Scientist: The target is a DUF1499 domain-containing protein from Actinomycetes.

Target sequence: MARSFEQQLTIPLPPEQVSAQVQRVLMALPKAGNVFVNPPRITADLSMGAFSWGEKLLVHLTQVPGGTQAVVRSECSFPLQLVDYGKNRKNVEKIVAGLQLPPGPAGPPVG

Starting minibinder: HQQQQAQQYLWALYQRDPEAAERAWQEYYRQLNERDEEQDERNFRKHRKEYKAEAKRIKKLIKKGDPNSPLGKQLAKRYKLMKKALAQ

The predicted pose of the binder on its target:
Amino acid sequence: MARSFEQQLTIPLPPEQVSAQVQRVLMALPKAGNVFVNPPRITADLSMGAFSWGEKLLVHLTQVPGGTQAVVRSECSFPLQLVDYGKNRKNVEKIVAGLQLPPGPAGPPVG
Amino acid sequence: HQQQQAQQYLWALYQRDPEAAERAWQEYYRQLNERDEEQDERNFRKHRKEYKAEAKRIKKLIKKGDPNSPLGKQLAKRYKLMKKALAQ
Repeated sequence: MARSFEQQLTIPLPPEQVSAQVQRVLMALPKAGNVFVNPPRITADLSMGAFSWGEKLLVHLTQVPGGTQAVVRSECSFPLQLVDYGKNRKNVEKIVAGLQLPPGPAGPPVG
Repeated sequence: HQQQQAQQYLWALYQRDPEAAERAWQEYYRQLNERDEEQDERNFRKHRKEYKAEAKRIKKLIKKGDPNSPLGKQLAKRYKLMKKALAQ
């Protein structure tokens, strides 16, 4: 019974630039608020609506050879929530996609 | 390899033409957020009985607690949003 989801990726940029991009991605999510940077972590809250009680988002950044490793996590905020209906996974996938830049439906034109 | 090349291309675009890259990012998020909301609405309709049961439980919790507490306000806000969605 999963009340959280997480995924990791490596981004070929220094941690300061990745942190700025994380903040931009989090601030673009609907209902996002309370975006705080406390290195090595960036956190935000997704507020409640009809479909969920809201989620807490966490991104942990670690400098690695060749760039920055990011661990992206979403978890239910409300202890009495029984079903997340895949919301935590969707949240994480949106953040990861934003950190990788969208390739578009067919990818960027290269020729 | 193809995804990595696309990422490198898009990151390079940001450096050459930040306004175009910004517009692409905003449109991408707009589309993802619309898709996410449509999926949430579909899941809500599919699980309507569970959401009705949750709303009844929330109503009981509101009656047991202090309406002026942070938890009481949170419960009331969620209940109002759920009632509105369930009435449709």

Colleague: All structures and binding outcomes here are computed predictions, with no measured affinities behind them.

Scientist: The first step combines Q7R in binder helix 1 with Y28R and Q39F in helix 2. Q7 rests against target Q100, Y28 has no steady partner, and Q39 hydrogen-bonds to target K90. What happens?

Colleague: Predicted affinity holds about level, so the starting design remains the parent sequence. The arginines only graze target Q100 and L101, while F39 lies against K90. Trading a hydrogen bond for nonpolar contact may roughly balance out.

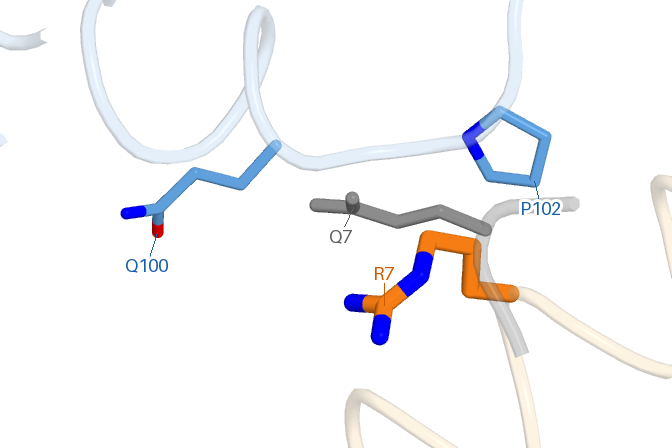
Q7R near target Q100 and P102, with the old binder overlaid on the new pose, the old side chain gray, the new one orange and target residues blue. Each close-up shows one of several predicted models, with close polar atoms joined by dashes; the text follows the consensus of the predictions, so the two can differ.

Scientist: What about F44M, where the helix 2 phenylalanine meets target F51?

Colleague: The modelled interaction is essentially unchanged, and the mutation is dropped. Methionine contacts target F51 and A50, suggesting that a flexible hydrophobic chain can substitute for the ring.

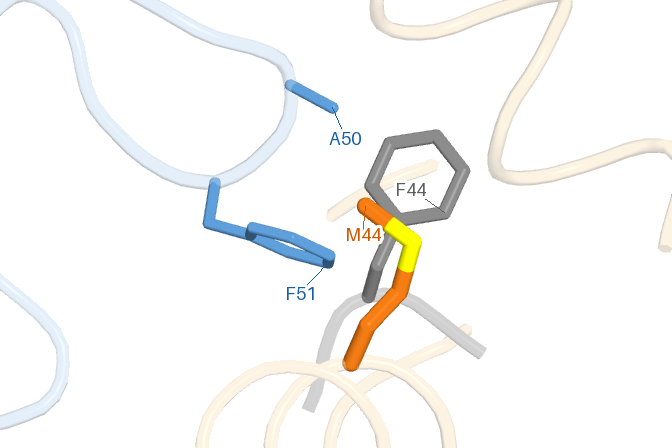
F44M beside target A50 and F51.

Scientist: W25 in helix 2 covers target R24, V25 and L101. How does W25H fare?

Colleague: It has little predicted effect and isn't kept. The smaller, more polar histidine retains only R24. The contacts don't explain why losing the hydrophobic partners costs so little.

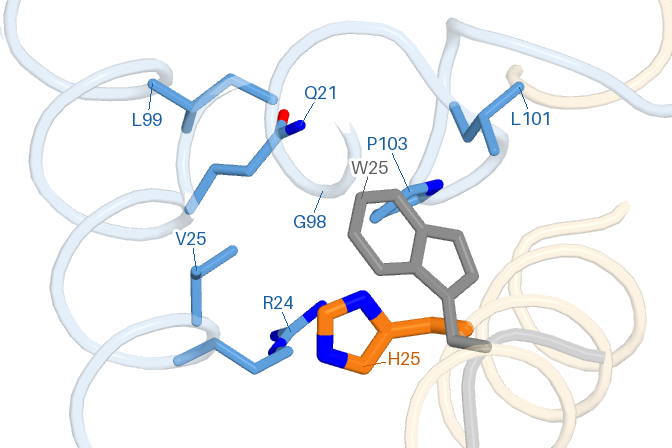
W25H with surrounding target residues, including R24, V25 and L101.

Scientist: And Y9F, at a helix 1 position with no lasting target contact?

Colleague: Expected affinity stays similar, as F9 also has no steady partner. Binder N43 and M82 pick up target Y85 and A50, without evident benefit. The parent sequence stands.

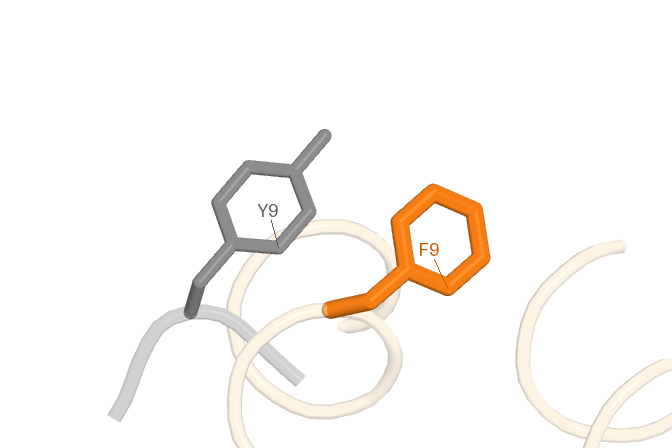
Y9F, with the old binder overlaid on the new pose and no target residue near enough to draw.

Scientist: D36 in helix 2 forms salt bridges with target K87, K90 and K94. What does D36Q do?

Colleague: It is predicted to boost binding and joins the parent sequence. Glutamine lies along K90 and hydrogen-bonds to target N91 and K94. Farther away, binder W11, Y14 and E22 gain contacts with the target's tail, at Q100, P103 and P105. A longer, neutral side chain may let the binder settle better, and exposed salt bridges often contribute little because water competes for the charges.

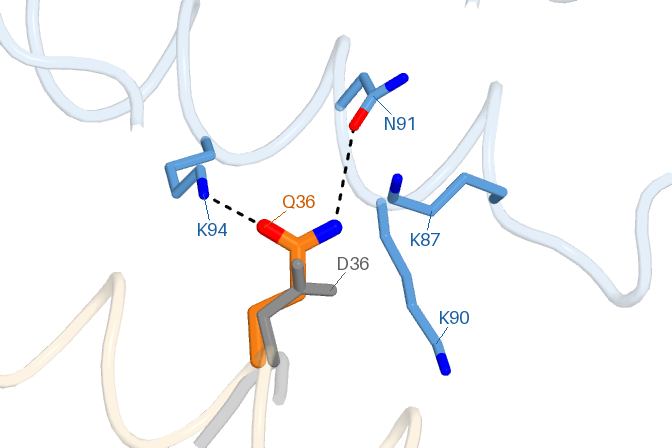
D36Q among target K87, K90, N91 and K94.

Scientist: Next is E54V, replacing a helix 2 glutamate that hydrogen-bonds to target W53.

Colleague: Predicted affinity falls, so E54 stays. Valine makes no steady target contact, and binder Q74 loses target F78. Valine cannot accept the hydrogen bond and is probably too short to offer hydrophobic contact instead.

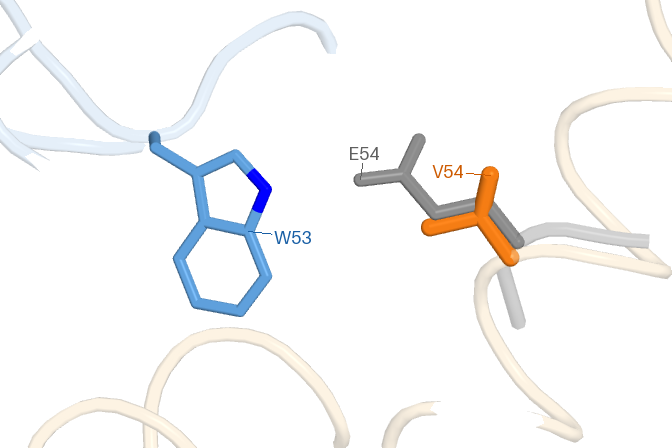
E54V beside target W53.

Scientist: What of P18F? That helix 2 proline just brushes target P105.

Colleague: The modelled interaction gets weaker, and the mutation is discarded. Phenylalanine only skims target G107, while binder W11 loses target Q100 and L101, and E22 loses P105. The substitution may disturb how the binder holds the target's tail.

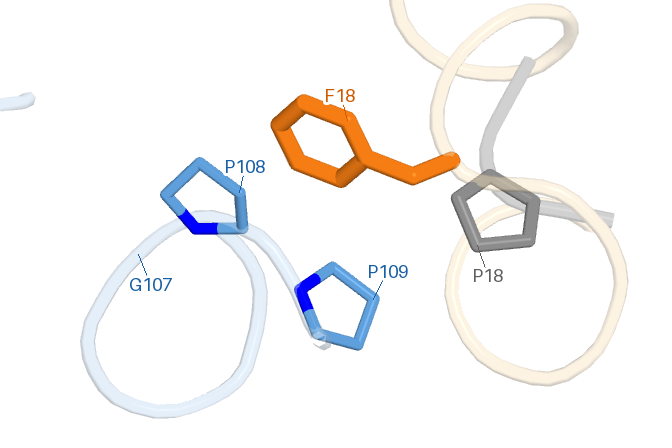
P18F near target G107, P108 and P109, with the old binder overlaid on the new pose.

Scientist: In helix 3, K77 leans on target M48. Does K77M matter?

Colleague: Predicted binding hardly moves, so K77 remains. Methionine keeps the M48 contact, probably supplying much the same nonpolar surface as lysine's carbon chain.

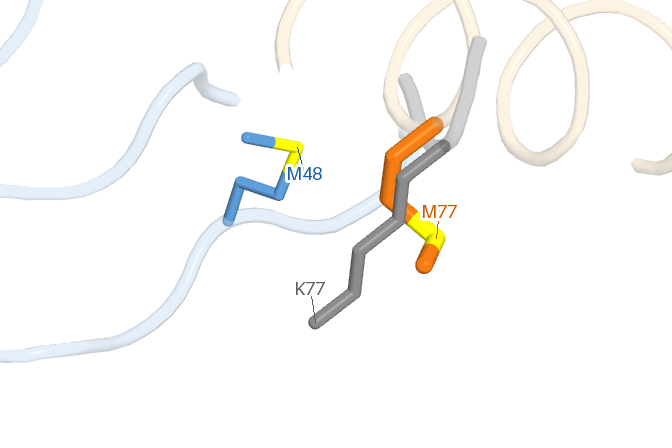
K77M beside target M48.

Scientist: Now take L10Y, Q39L and I58M together. L10 in helix 1 contacts target L101 and P102. In helix 2, Q39 grazes target K90 and I58 meets target W53.

Colleague: This is expected to reduce affinity sharply, and none is kept. Each replacement reaches the same partners, but binder W11 loses target Q100 and L101, and Y14 loses P102. The bulkier Y10 might displace the tail, though the mutations aren't tested separately.

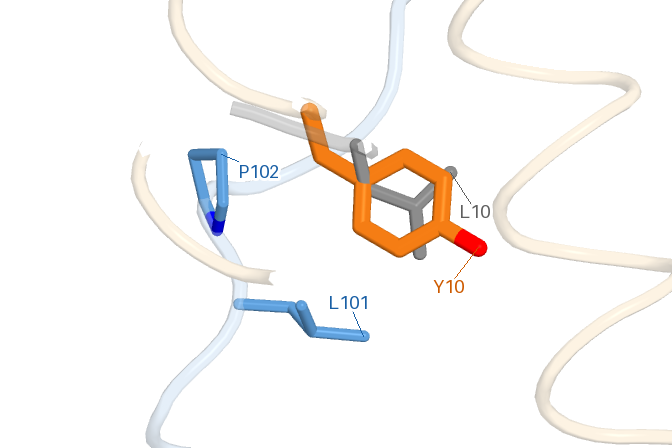
L10Y beside target L101 and P102.

Scientist: R78 in binder helix 3 contacts target M48, S52 and W53 and hydrogen-bonds to the backbone of G49 and A50. What happens with R78S?

Colleague: The predicted effect is negative, so arginine stays. Serine makes only glancing contact with target M48 and F78. Binder Y51 also loses target F51, and E54 its bond to W53. Arginine's reach and hydrogen-bond donors probably help seat this whole target loop.

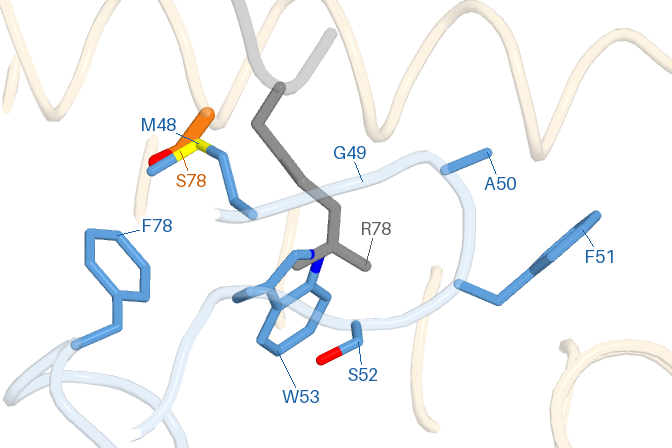
R78S with the target loop from M48 to W53 and target F78.

Scientist: How about Q7A, Y29M and Q39E? Q7 now contacts target Q100 and L101, bonding to the Q100 backbone. Y29 in helix 2 touches target V25, A28, L29, K94 and G98, bonding to the K94 backbone. Q39 grazes target K90.

Colleague: Predicted affinity rises, and all three enter the parent sequence. Yet A7 and M29 touch their surroundings only lightly, and E39 still just grazes K90. Binder D40 gains contact with target K87, while N33 lies less closely against K94. Smaller side chains might ease crowding, and glutamate might suit the nearby lysines, but the contacts don't explain the gain or single out a mutation.

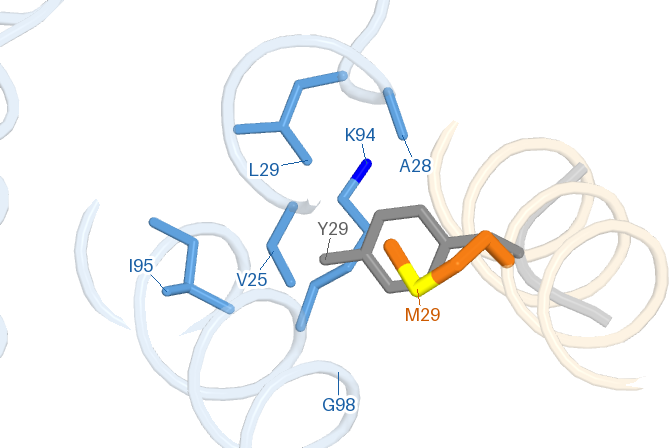
Y29M among target V25, A28, L29, K94, I95 and G98.

Scientist: Consider L10F, W11Y and Q36D. L10 contacts target L101 and P102. Its neighbor W11 covers L101 through P103 and bonds to the Q100 backbone. Q36 lies along target K90 and bonds to N91 and K94.

Colleague: The combination is predicted to diminish binding and is set aside. F10 keeps its partners and D36 restores the lysine salt bridges, but Y11 merely brushes P102. Losing tryptophan's broad ring and hydrogen bond is a plausible cause, though not an isolated one.

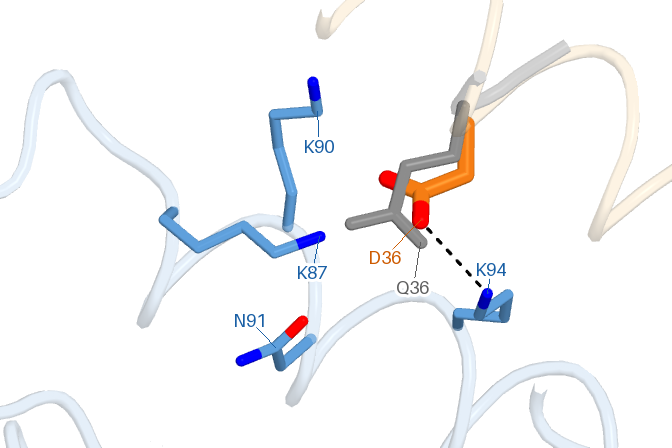
Q36D among target K87, K90, N91 and K94.

Scientist: What if E54, the hydrogen-bond partner of target W53, undergoes E54L?

Colleague: The modelled interaction is about as strong as before, and E54 is retained. Leucine reaches target W53 and L80, although binder Y51 loses target F51. Unlike valine, leucine seems long enough to compensate with hydrophobic contact.

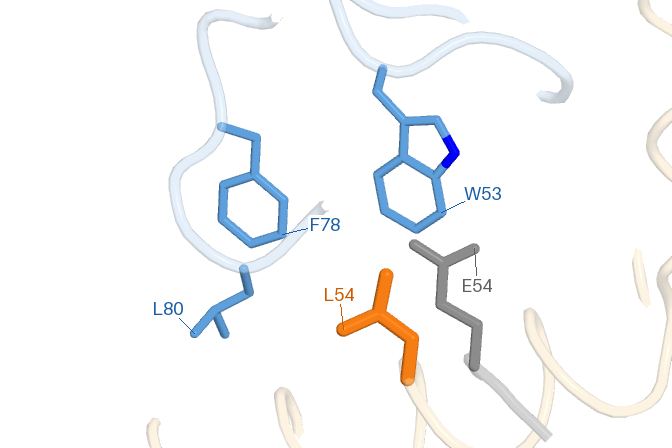
E54L near target W53, F78 and L80.

Scientist: The next step has W25F, N33W and R78V. W25 covers target R24, V25, A28 and L101. N33 in helix 2 touches target P30 and bonds to K94 and the A28 backbone. R78 holds the target loop from M48 to W53.

Colleague: Expected affinity drops, leaving the parent sequence intact. F25 loses target A28, and W33 spreads over target L29, P30, L46, N91 and K94 without the hydrogen bonds. V78 meets target W53 and F78 but cannot bond to the loop backbone. That echoes R78S, though binder W11 and Y14 also lose tail contacts, so the cause may be shared.

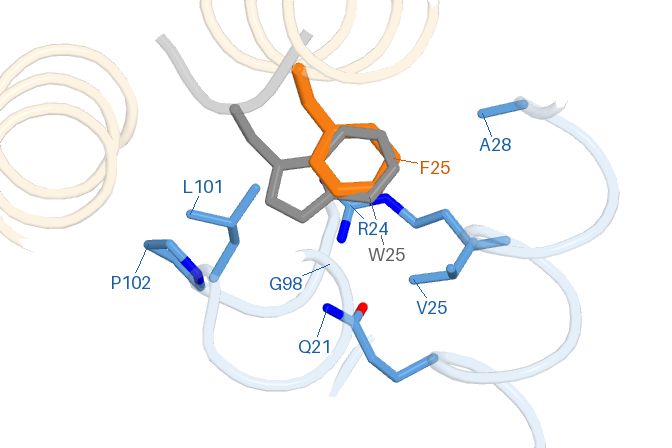
W25F with surrounding target residues, including R24, V25, A28 and L101.

Scientist: And A6Q, Q15L and Y51T? In helix 1, A6 has no steady partner and Q15 brushes target V110. In helix 2, Y51 contacts target F51 and Y85 and bonds to the F51 backbone.

Colleague: The predicted effect is negative, and none carries forward. No replacement makes steady contact with the target. Y51T is the likeliest cause, since threonine lacks the reach and ring to span those aromatics, but it isn't tested alone.

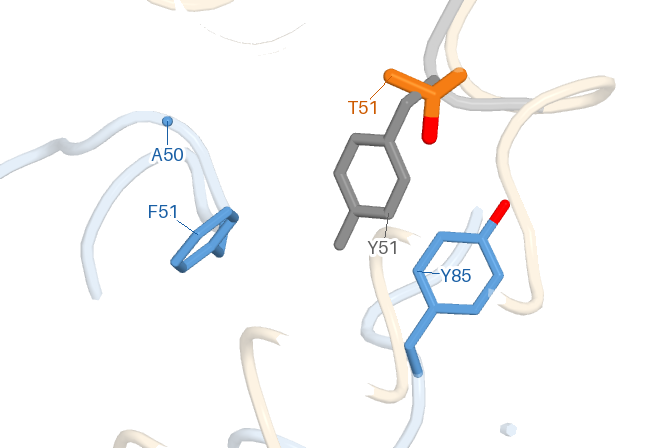
Y51T near target A50, F51 and Y85.

Scientist: What about P18W, W25D and N33F? P18 now skims target P109, W25 covers the patch around target V25 and L101, and N33 bonds to target A28 and K94.

Colleague: The modelled interaction gets much weaker, so these are dropped. W18 engages target A106 through P108, D25 touches only P105, and F33 trades hydrogen bonds for nonpolar contacts from target V25 to P30 and at K94. Meanwhile, binder L10 loses L101 and P102, and W11 its Q100 bond. A charge beside a hydrophobic patch and added bulk at position 18 may both unsettle the tail.

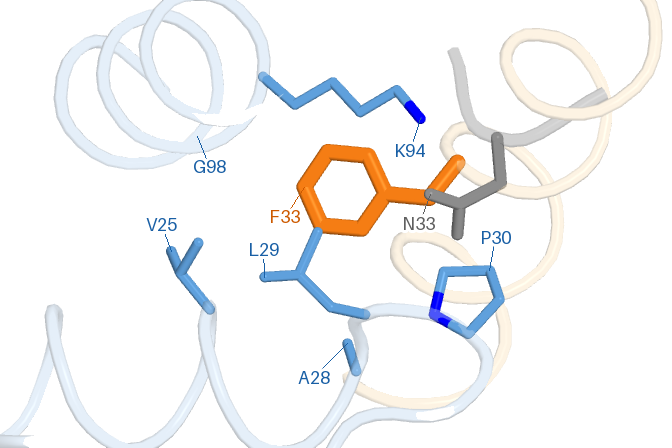
N33F among target V25, A28, L29, P30, K94 and G98.

Scientist: What does Q36D do alone, replacing the glutamine that bonds to target N91 and K94?

Colleague: Predicted affinity is about the same, and Q36 stays. Aspartate forms salt bridges with target K87, K90 and K94, and binder E39 pairs with K90. Glutamine's earlier advantage therefore seems to depend on the surrounding sequence. This also points toward L10F or W11Y in the earlier combination with Q36D.

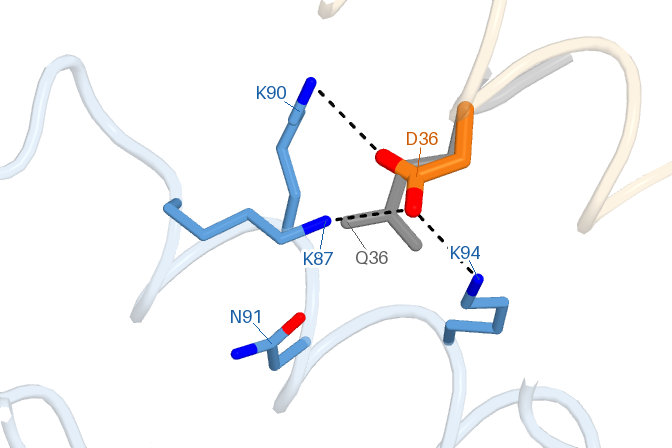
Q36D with target K87, K90, N91 and K94.

Scientist: Take Q3Y, Y28F and Y51P. Q3 in helix 1 bonds to target Q100 and the A97 backbone, Y28 now contacts target L101, and Y51 spans target F51 and Y85.

Colleague: This is predicted to diminish binding greatly and isn't adopted. Y3 touches A97 without the hydrogen bonds, F28 keeps L101, and P51 has no steady partner. Binder N43 also loses Y85. Proline removes the ring and may kink helix 2, although Q3Y could contribute.

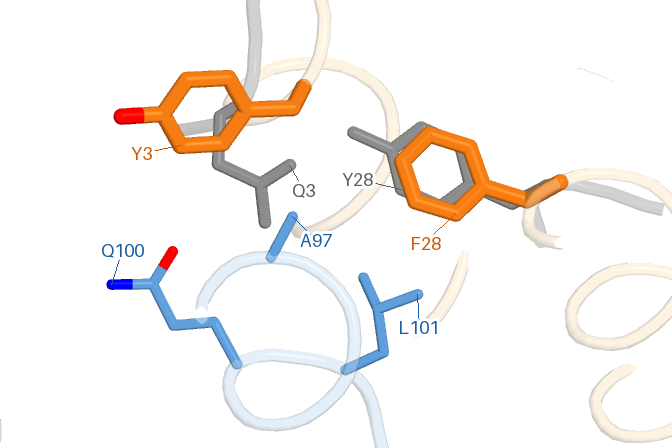
Q3Y and Y28F near target A97, Q100 and L101.

Scientist: Which design is best overall?

Colleague: The one carrying Q7A, Y29M, D36Q and Q39E. It has a confidently modelled interface and is predicted to bind far better than the start.

Final sequence: HQQQQAAQYLWALYQRDPEAAERAWQEYMRQLNERQEEEDERNFRKHRKEYKAEAKRIKKLIKKGDPNSPLGKQLAKRYKLMKKALAQ

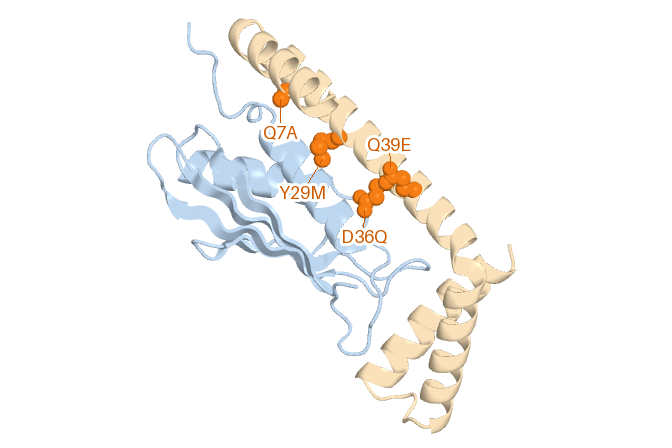
The final complex, with the target pale blue, the binder pale orange and side chains that differ from the start as orange spheres.

Scientist: So what does this target want from a binder?

Colleague: The predictions favor a long hydrogen-bond donor, R78, against the target loop from M48 to W53. Nearby, they favor aromatic Y51 across target F51 and Y85, and a residue at binder position 54 that reaches W53, either glutamate or leucine. Methionine is tolerated at binder positions 44 and 77.

At the target's tail, they favor keeping L10, W11 and Y14 against Q100 through P103, with P18 preserved. Facing the lysine-rich target helix, they favor polar or acidic residues: N33, D40 and either glutamine or aspartate at 36. A7, M29 and E39 are supported only as a group.

The predictions argue against short side chains at binder positions 54 and 78, and phenylalanine at 18. From combined mutations, they also caution against replacing Y51 or W11, aromatics at 10 or 33, and aspartate at 25. New contacts elsewhere seldom appear to repay a loosened hold on the target's loop or tail.